# Nanobody variants against a MazG-like protein

The target is a MazG-like nucleotide pyrophosphohydrolase family protein from Hyphomicrobiales.

Target sequence: MSLRLPQRFAKICDLDPVEQALEYEVLAEKASTLGRLQGKLERALVRLAEFEQAGGGAAERRERLVEEAGEALWYVAIQRDLCGLRVDAVFYRTFQVPRAVINRMGPARRGAP

Starting nanobody, numbered sequentially along the chain: EVQLVESGGGVVQPGGSLRLSCAASGFTGSLNPMYWYRQAAGIERELIARILLDGSAYYVDSVKGRFTISRDNSENTMYLQMNSLRAEDTGLYYCAKTIIDDDDKYSWIWGQGTLVTVSS

This is the structural model for those sequences.
Amino acid sequence: MSLRLPQRFAKICDLDPVEQALEYEVLAEKASTLGRLQGKLERALVRLAEFEQAGGGAAERRERLVEEAGEALWYVAIQRDLCGLRVDAVFYRTFQVPRAVINRMGPARRGAP
Amino acid sequence: EVQLVESGGGVVQPGGSLRLSCAASGFTGSLNPMYWYRQAAGIERELIARILLDGSAYYVDSVKGRFTISRDNSENTMYLQMNSLRAEDTGLYYCAKTIIDDDDKYSWIWGQGTLVTVSS
């Protein structure tokens, strides 16, 4: 995975030291949240992959796993945008995101039970 | 075409250590997720460890505290450090990786396995 500094971060060096410290704190919180959300996405994708390795099962269970991963992806997309990052083909390949999950980006229906 | 090759297996005494390697070829970029499985005689292949993109690792209870999974993305290689080996750790050790197939499903790529024998 290749990380690129947000453009807002690149301009922080022009601020006085107090303003720089405040901007770095905001950026650090955004990055910490992004890491947590990306971890949740990866764990949701692992659950789907392991379900499929076991030979699959009920189509309804697969559908719920896809929906959970789609919701996790949705939160990641929102947070990456806030960090000045993109969710693009490179991202989807790095995280091994199936098209079905991309197509289901958004809130899960009634959540998982 | 992605291929996985395990190495580092051998014969050790109980309490000994081994380090297994899994080299990926035909693949560029980060390895995620990657898995170690083992298969003892007469038993189905079982997951023993998994490592994710963020570096977090999962271990089954029987190996937790004794085995450590890691990887070196610059070498496209995953490792399994096995300490305090026991007779019941004997088996064929496989690495595995997922890819997305033409049907948009996870397909699993397996190595040929490396044999670990813990004999008293």
């Amino acid at each position: 995975m290749s990380l690129r500094l947000p453009q807002r971060f690149a301009k922080i060096c022009d601020l006085d030291p107090v303003e720089q410290a405040l901007e770095y704190e905001v950026l650090a919180e955004k990055a910490s949240t992004l890491g947590r959300l990306q971890g949740k996405l990866e764990r949701a994708l692992v659950r789907l992959a392991e379900f499929e390795q076991a030979g699959g099962g009920a189509a309804e269970r697969r559908e719920r796993l896809v929906e959970e991963a789609g919701e996790a992806l949705w939160y990641v997309a929102i947070q990456r945008d806030l960090c000045g990052l993109r969710v693009d083909a490179v991202f989807y390949r790095t995280f091994q995101v199936p098209r079905a999950v991309i197509n289901r980006m958004g809130p899960a229906r009634r959540g998982a039970p | 075409e992605v291929q996985l090759v395990e190495s580092g297996g051998g014969v050790v005494q109980p309490g000994g250590s081994l380090r297994l390697s899994c080299a990926a070829s035909g693949f560029t970029g980060s390895l995620n997720p990657m898995y170690w499985y083992r298969q003892a005689a007469g038993i189905e292949r079982e997951l023993i460890a998994r490592i994710l993109l963020d570096g977090s690792a999962y271990y089954v209870d029987s190996v937790k505290g004794r085995f450590t999974i890691s990887r070196d993305n610059s070498e496209n290689t995953m490792y399994l450090q096995m300490n305090s080996l026991r007779a019941e750790d004997t088996g064929l050790y496989y690495c595995a990786k997922t890819i997305i197939d033409d049907d948009d499903k996870y397909s699993w790529i397996w190595g040929q396995g490396t044999l670990v024998t813990v004999s008293s």

All structures and binding outcomes here come from prediction, and none from measurement.

## 1. D54T+D104G

The binder's D54, in CDR2, sits near the like-charged target E42. D104, in CDR3, rests on target P98 and R99 and hydrogen-bonds to the backbone of R99 and A100. The mutant ranks far worse than the start, which remains the running best. It has no reliable placement. Losing the aspartate's backbone bonds may be costly, but the changes cannot be separated.

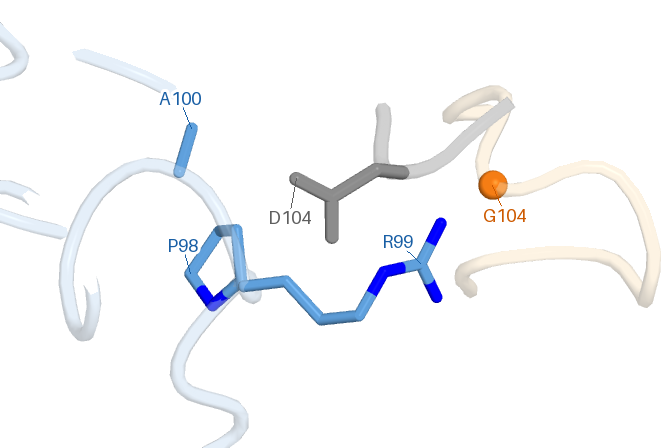
D104G overlaid on the earlier pose, with the old side chain gray, the new residue orange and target P98, R99 and A100 blue. Each close-up shows one of several predicted models, with close polar atoms joined by dashes; the text counts only contacts that most of the models share.

## 2. R50Y+L52N

In CDR2, R50 touches target V46 and forms a salt bridge with target E50, while L52 lies against target E42. The modelled interaction gets much weaker, and no clear binding arrangement emerges. A positive charge and a nonpolar side chain go together, and either loss could be responsible.

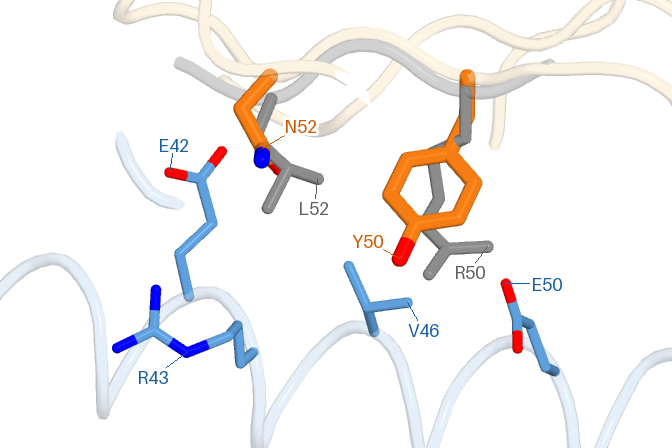
R50Y+L52N overlaid on the earlier pose, beside target E42, R43, V46 and E50.

## 3. L53Y+Y106V

L53, in CDR2, touches target F95 and bonds through its backbone to target E42. Y106, in CDR3, sits among target L48, A49 and P98, with hydrogen bonds to target E52 and Q96. This pair underperforms badly in silico, leaving the pose uncertain. Valine probably cannot span the tyrosine's site, though added bulk at binder position 53 could also hurt.

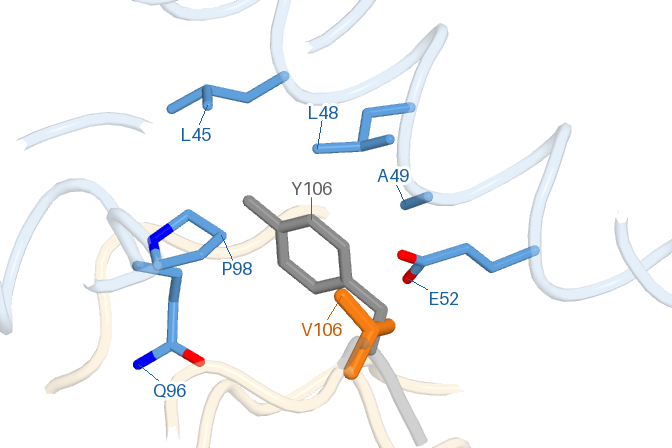
Y106V overlaid on the earlier pose, among target L48, A49, E52, Q96 and P98.

## 4. W108K

W108, in CDR3, covers target A49, E50 and Q53 and hydrogen-bonds to the A49 backbone. The ranking hardly moves, so the change is not kept. Lysine hydrogen-bonds to target Q53 and the pose shifts: binder D54 gains a salt bridge with target R43, while binder L52 leaves target E42. Gains and losses may roughly cancel.

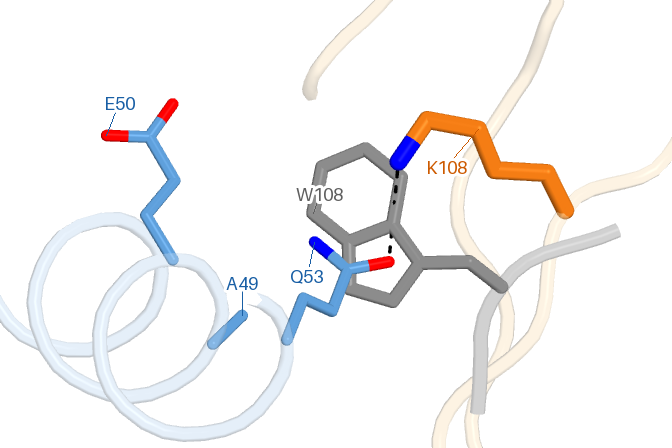
W108K beside target A49, E50 and Q53.

## 5. N32V+L52D

N32, in CDR1, only grazes target E42, T94, F95 and Q96, while binder L52 rests on E42. The mutant ranks far below the running best and cannot be placed with confidence. An aspartate beside target E42 would plausibly be repelled, but the share due to N32V is unknown.

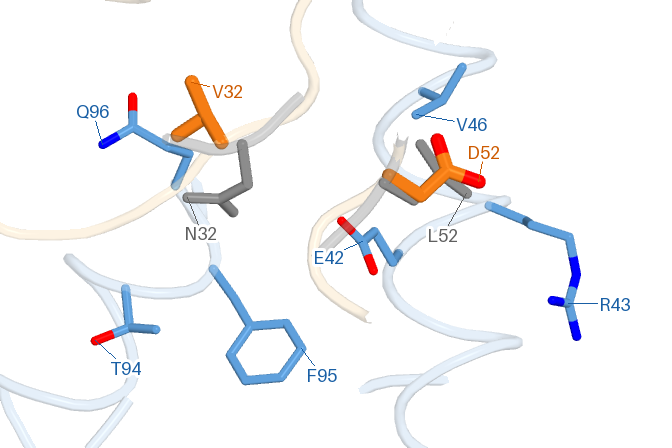
N32V+L52D overlaid on the earlier pose, near target E42, R43, V46 and T94 to Q96.

## 6. R50I

This change affects only the binder arginine that touches target V46 and pairs with target E50. A much weaker modelled interaction results, without a dependable pose. Isoleucine could offer V46 a nonpolar surface but has no charge for E50, which suggests that the salt bridge matters.

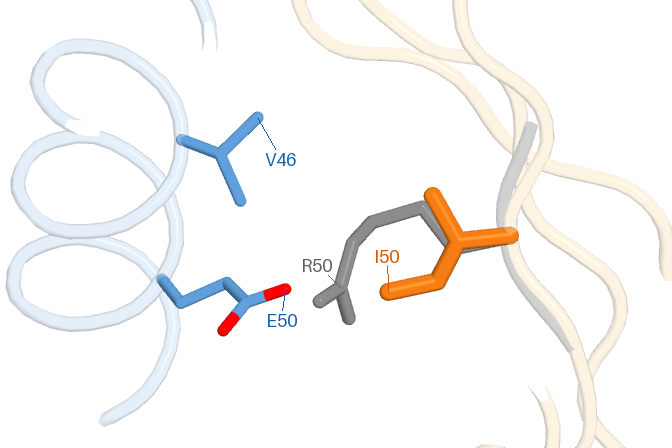
R50I overlaid on the earlier pose, facing target V46 and E50.

## 7. I100V+D102G

In CDR3, I100 lies along the target loop of Q96, V97 and P98, while D102 makes no lasting contact. The mutant ranks worse, and its placement is unclear. Valine may cover less of the loop, or glycine may loosen CDR3.

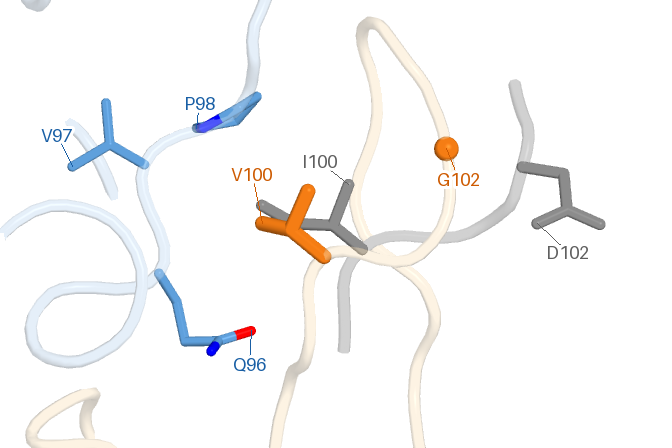
I100V+D102G beside target Q96, V97 and P98.

## 8. T98R+D102N

The binder's T98, in CDR3, lightly brushes target A49 and Q96, and binder D102 has no steady partner. In silico, the mutant underperforms by a wide margin. No trustworthy pose shows why. Arginine may be too large for the space, though D102N also removes a charge.

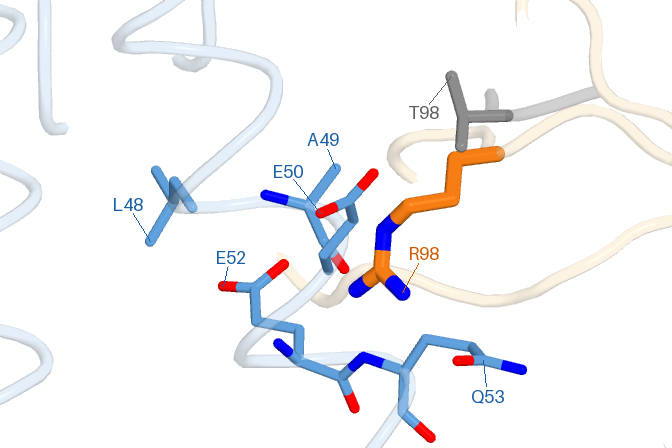
T98R overlaid on the earlier pose, near target L48, A49, E50, E52 and Q53.

## 9. K105E

K105, in CDR3, leans on target E52. With its charge reversed, the modelled interaction gets far weaker and the pose becomes unreliable. Repulsion between the new glutamate and target E52 is the likely cause.

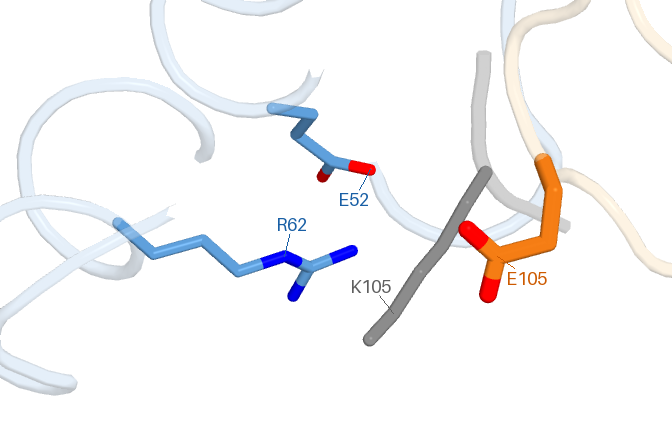
K105E near target E52 and R62.

## 10. D104E

The binder's D104 contacts target P98 and R99 and bonds to the backbone of R99 and A100. Glutamate ranks worse here. It touches R99 and A100 but loses the hydrogen bonds, while binder Y35 gains contact with target E50. Since the charge is unchanged, aspartate's shorter reach probably suits this backbone better.

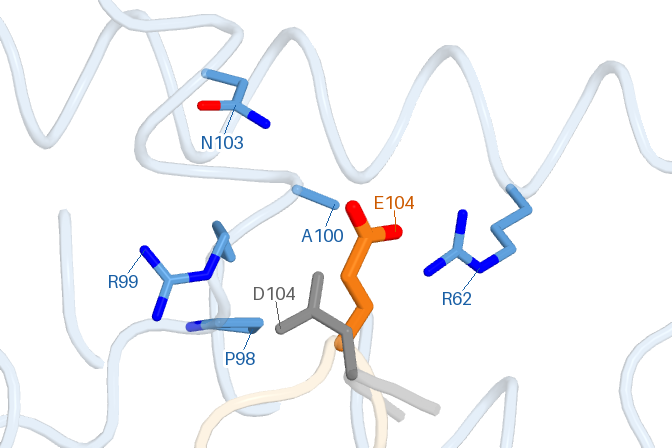
D104E beside target P98, R99 and A100.

## 11. I100D

The binder's I100 presents a nonpolar surface to target Q96, V97 and P98. The aspartate mutant underperforms severely in silico and finds no convincing pose. Burying a charge against this largely nonpolar stretch would likely cost hydration and return little.

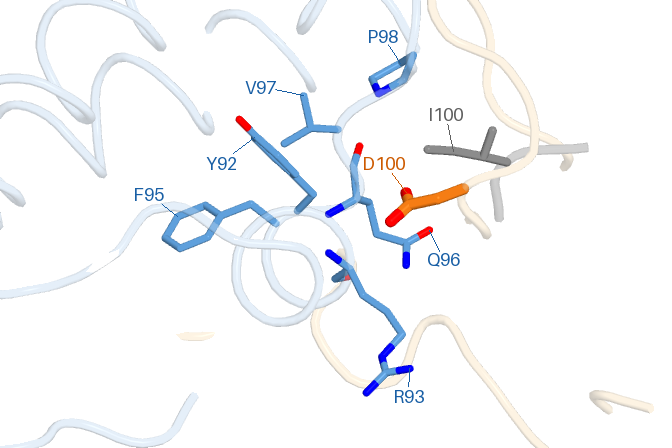
I100D overlaid on the earlier pose, near target Y92, R93 and F95 to P98.

## 12. W108F

The binder's W108 spreads over target A49, E50 and Q53 and bonds to the A49 backbone. Phenylalanine ranks about level and is not carried forward. The smaller ring keeps only the Q53 contact, while binder T98 gains hydrogen bonds to target Q96. Tryptophan's own hydrogen bond appears dispensable.

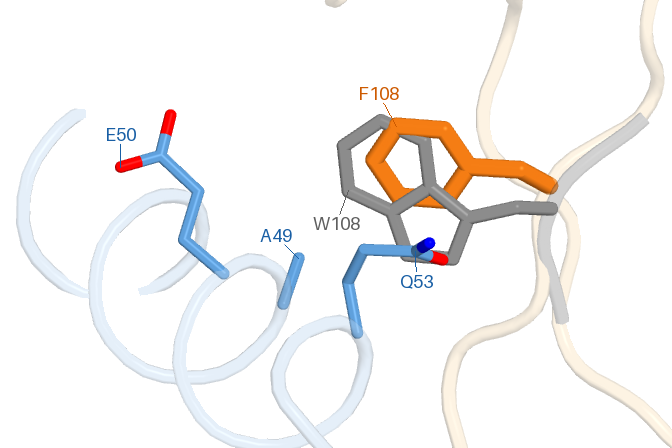
W108F beside target A49, E50 and Q53.

## 13. R50K

The binder's R50 rests against target V46 and pairs with target E50. The mutant ranks better and becomes the running best. Lysine keeps the salt bridge without the V46 contact. Binder Y35 now touches target E50, and binder T98 hydrogen-bonds to target Q96. Given the isoleucine result, positive charge seems to be the requirement, and a slimmer cation may let its neighbours settle closer.

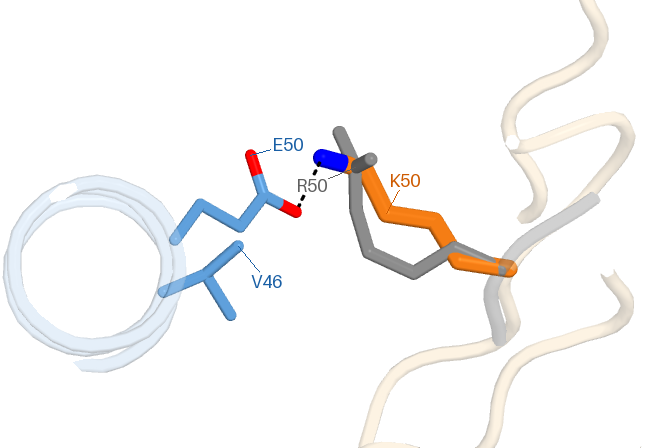
R50K facing target V46 and E50.

## 14. W108S

With K50 in place, serine replaces the binder tryptophan that covers target A49, E50 and Q53. The modelled interaction weakens sharply, and the pose is left in doubt. Lysine and phenylalanine are tolerated in the starting design, so this site probably needs enough length or bulk to reach target Q53.

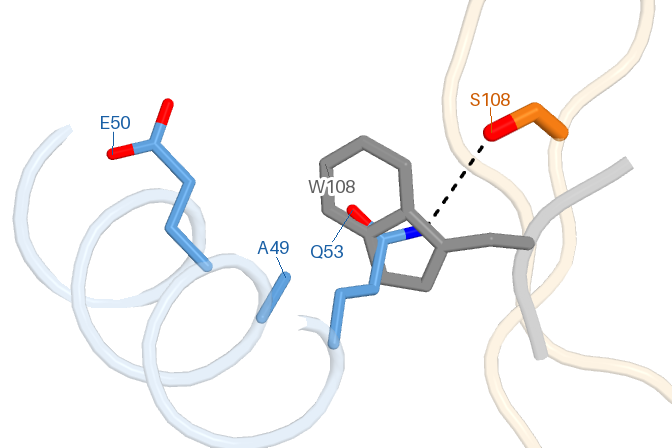
W108S beside target A49, E50 and Q53.

## 15. L52N

The binder's L52 lies against target E42. Asparagine ranks far worse, with no well-defined placement. This change, paired with R50Y in mutant 2, is therefore damaging by itself in the K50 background. Leucine may fit against the carbon portion of the glutamate in a way that polar groups cannot.

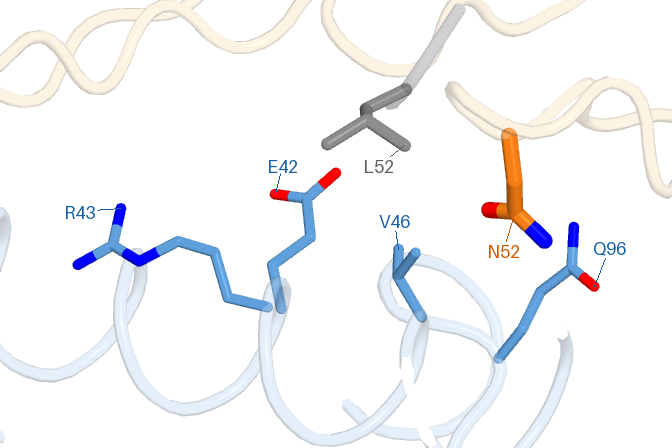
L52N near target E42, R43, V46 and Q96.

## 16. K50R+I100L

The binder's K50 pairs with target E50, and binder I100 lines target Q96, V97 and P98. Together the changes underperform the running best in silico. Arginine keeps the salt bridge and regains target V46, while leucine loses V97 and adds a backbone hydrogen bond to Q96. Undoing R50K could explain the drop, so the effect of I100L is unresolved.

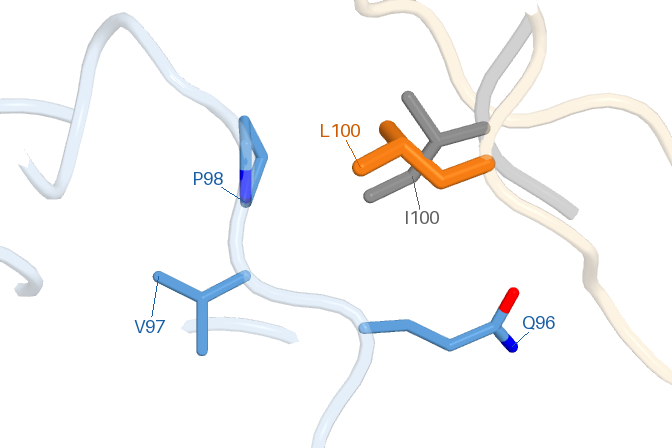
I100L beside target Q96, V97 and P98.

## 17. Y35W

Y35, in CDR1, touches target E50. The modelled interaction gets stronger, and W35 joins K50 in the running best. Tryptophan covers target V46 as well as E50 and hydrogen-bonds to the latter. Elsewhere, framework W110 reaches target Q53 and binder K105 leaves target E52. The indole likely helps by combining a broad face with a donor for the carboxylate.

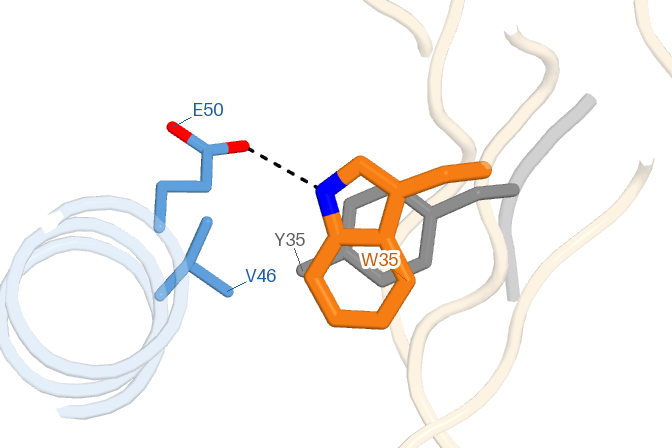
Y35W against target V46 and E50.

## 18. P33F

P33, in CDR1, sits against target E42 and V46. The mutant ranks far worse. Phenylalanine nevertheless keeps those partners and adds target L45, F95 and Q96, so the contacts do not explain the result. Proline may hold CDR1 in a useful shape, or the larger ring may crowd the site.

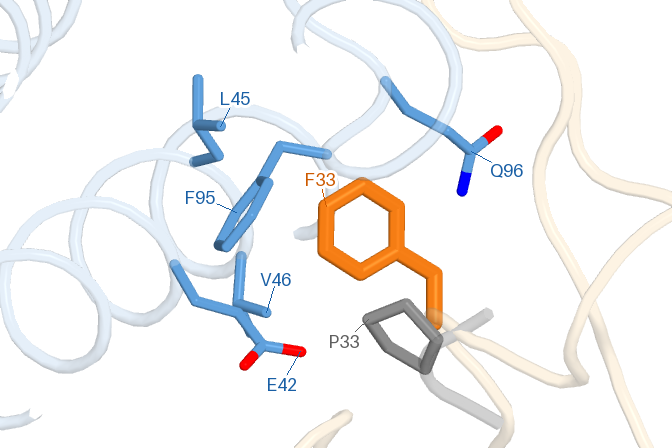
P33F among target E42, L45, V46, F95 and Q96.

## 19. L53S+W108F

The binder's L53 touches target F95 and bonds through its backbone to target E42. Binder W108 covers target A49, E50 and Q53 and bonds to the A49 backbone. The pair outperforms the running best in silico, and both changes are kept.

Serine gives up F95 but adds a side-chain hydrogen bond to E42, and phenylalanine rests on A49 and Q53. Binder D54 no longer sits close to E42, and binder K105 regains target E52. W108F alone is neutral in mutant 12, which hints at a role for serine, but the backgrounds differ and L53S is never tested alone.

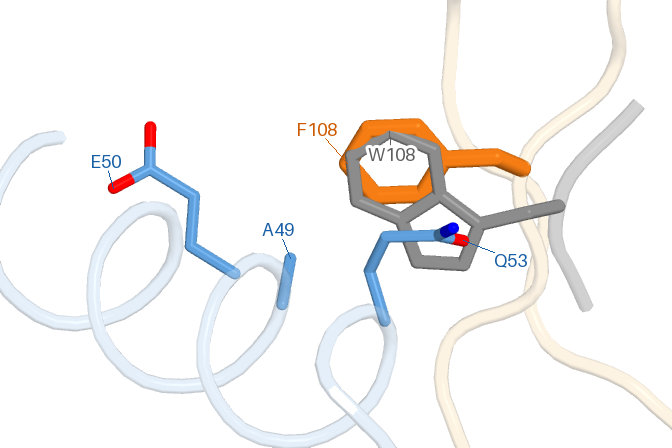
W108F against target A49, E50 and Q53.

## The overall best design

Mutant 19 carries Y35W+R50K+L53S+W108F. It ranks far better than the start, and its interface is predicted with confidence.

Final sequence: EVQLVESGGGVVQPGGSLRLSCAASGFTGSLNPMWWYRQAAGIERELIAKILSDGSAYYVDSVKGRFTISRDNSENTMYLQMNSLRAEDTGLYYCAKTIIDDDDKYSFIWGQGTLVTVSS

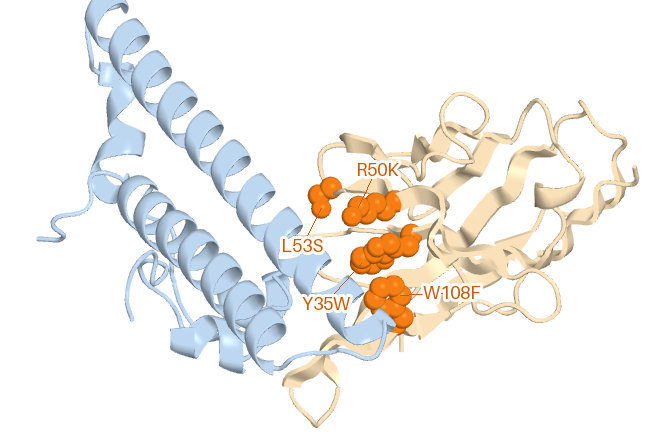
The final complex, with the target pale blue, the binder pale orange and side chains that differ from the start as orange spheres.

## What the predictions favor

Along the target helix, the predictions favor partners suited to its glutamates. Target E50 is best served by lysine at binder position 50 and tryptophan at 35, both of which also touch target V46 in the final design. Around target E42, the favored binder residues are proline at 33, nonpolar leucine at 52 and, with less certainty, hydrogen-bonding serine at 53. Binder K105 suits target E52, and binder position 108 appears to need an aromatic or long side chain that reaches target Q53.

At the target stretch from Q96 to A100, the predictions favor keeping CDR3's nonpolar I100 and the short carboxylate of D104. Binder Y106 links this stretch to the helix and is probably worth keeping, though it is changed only in a pair.

The predictions disfavor acidic residues at binder positions 100 and 105, loss of the charge at 50, a polar residue at 52, a longer acid at 104, a very small side chain at 108 and a bulky ring at 33, even when that ring adds contacts.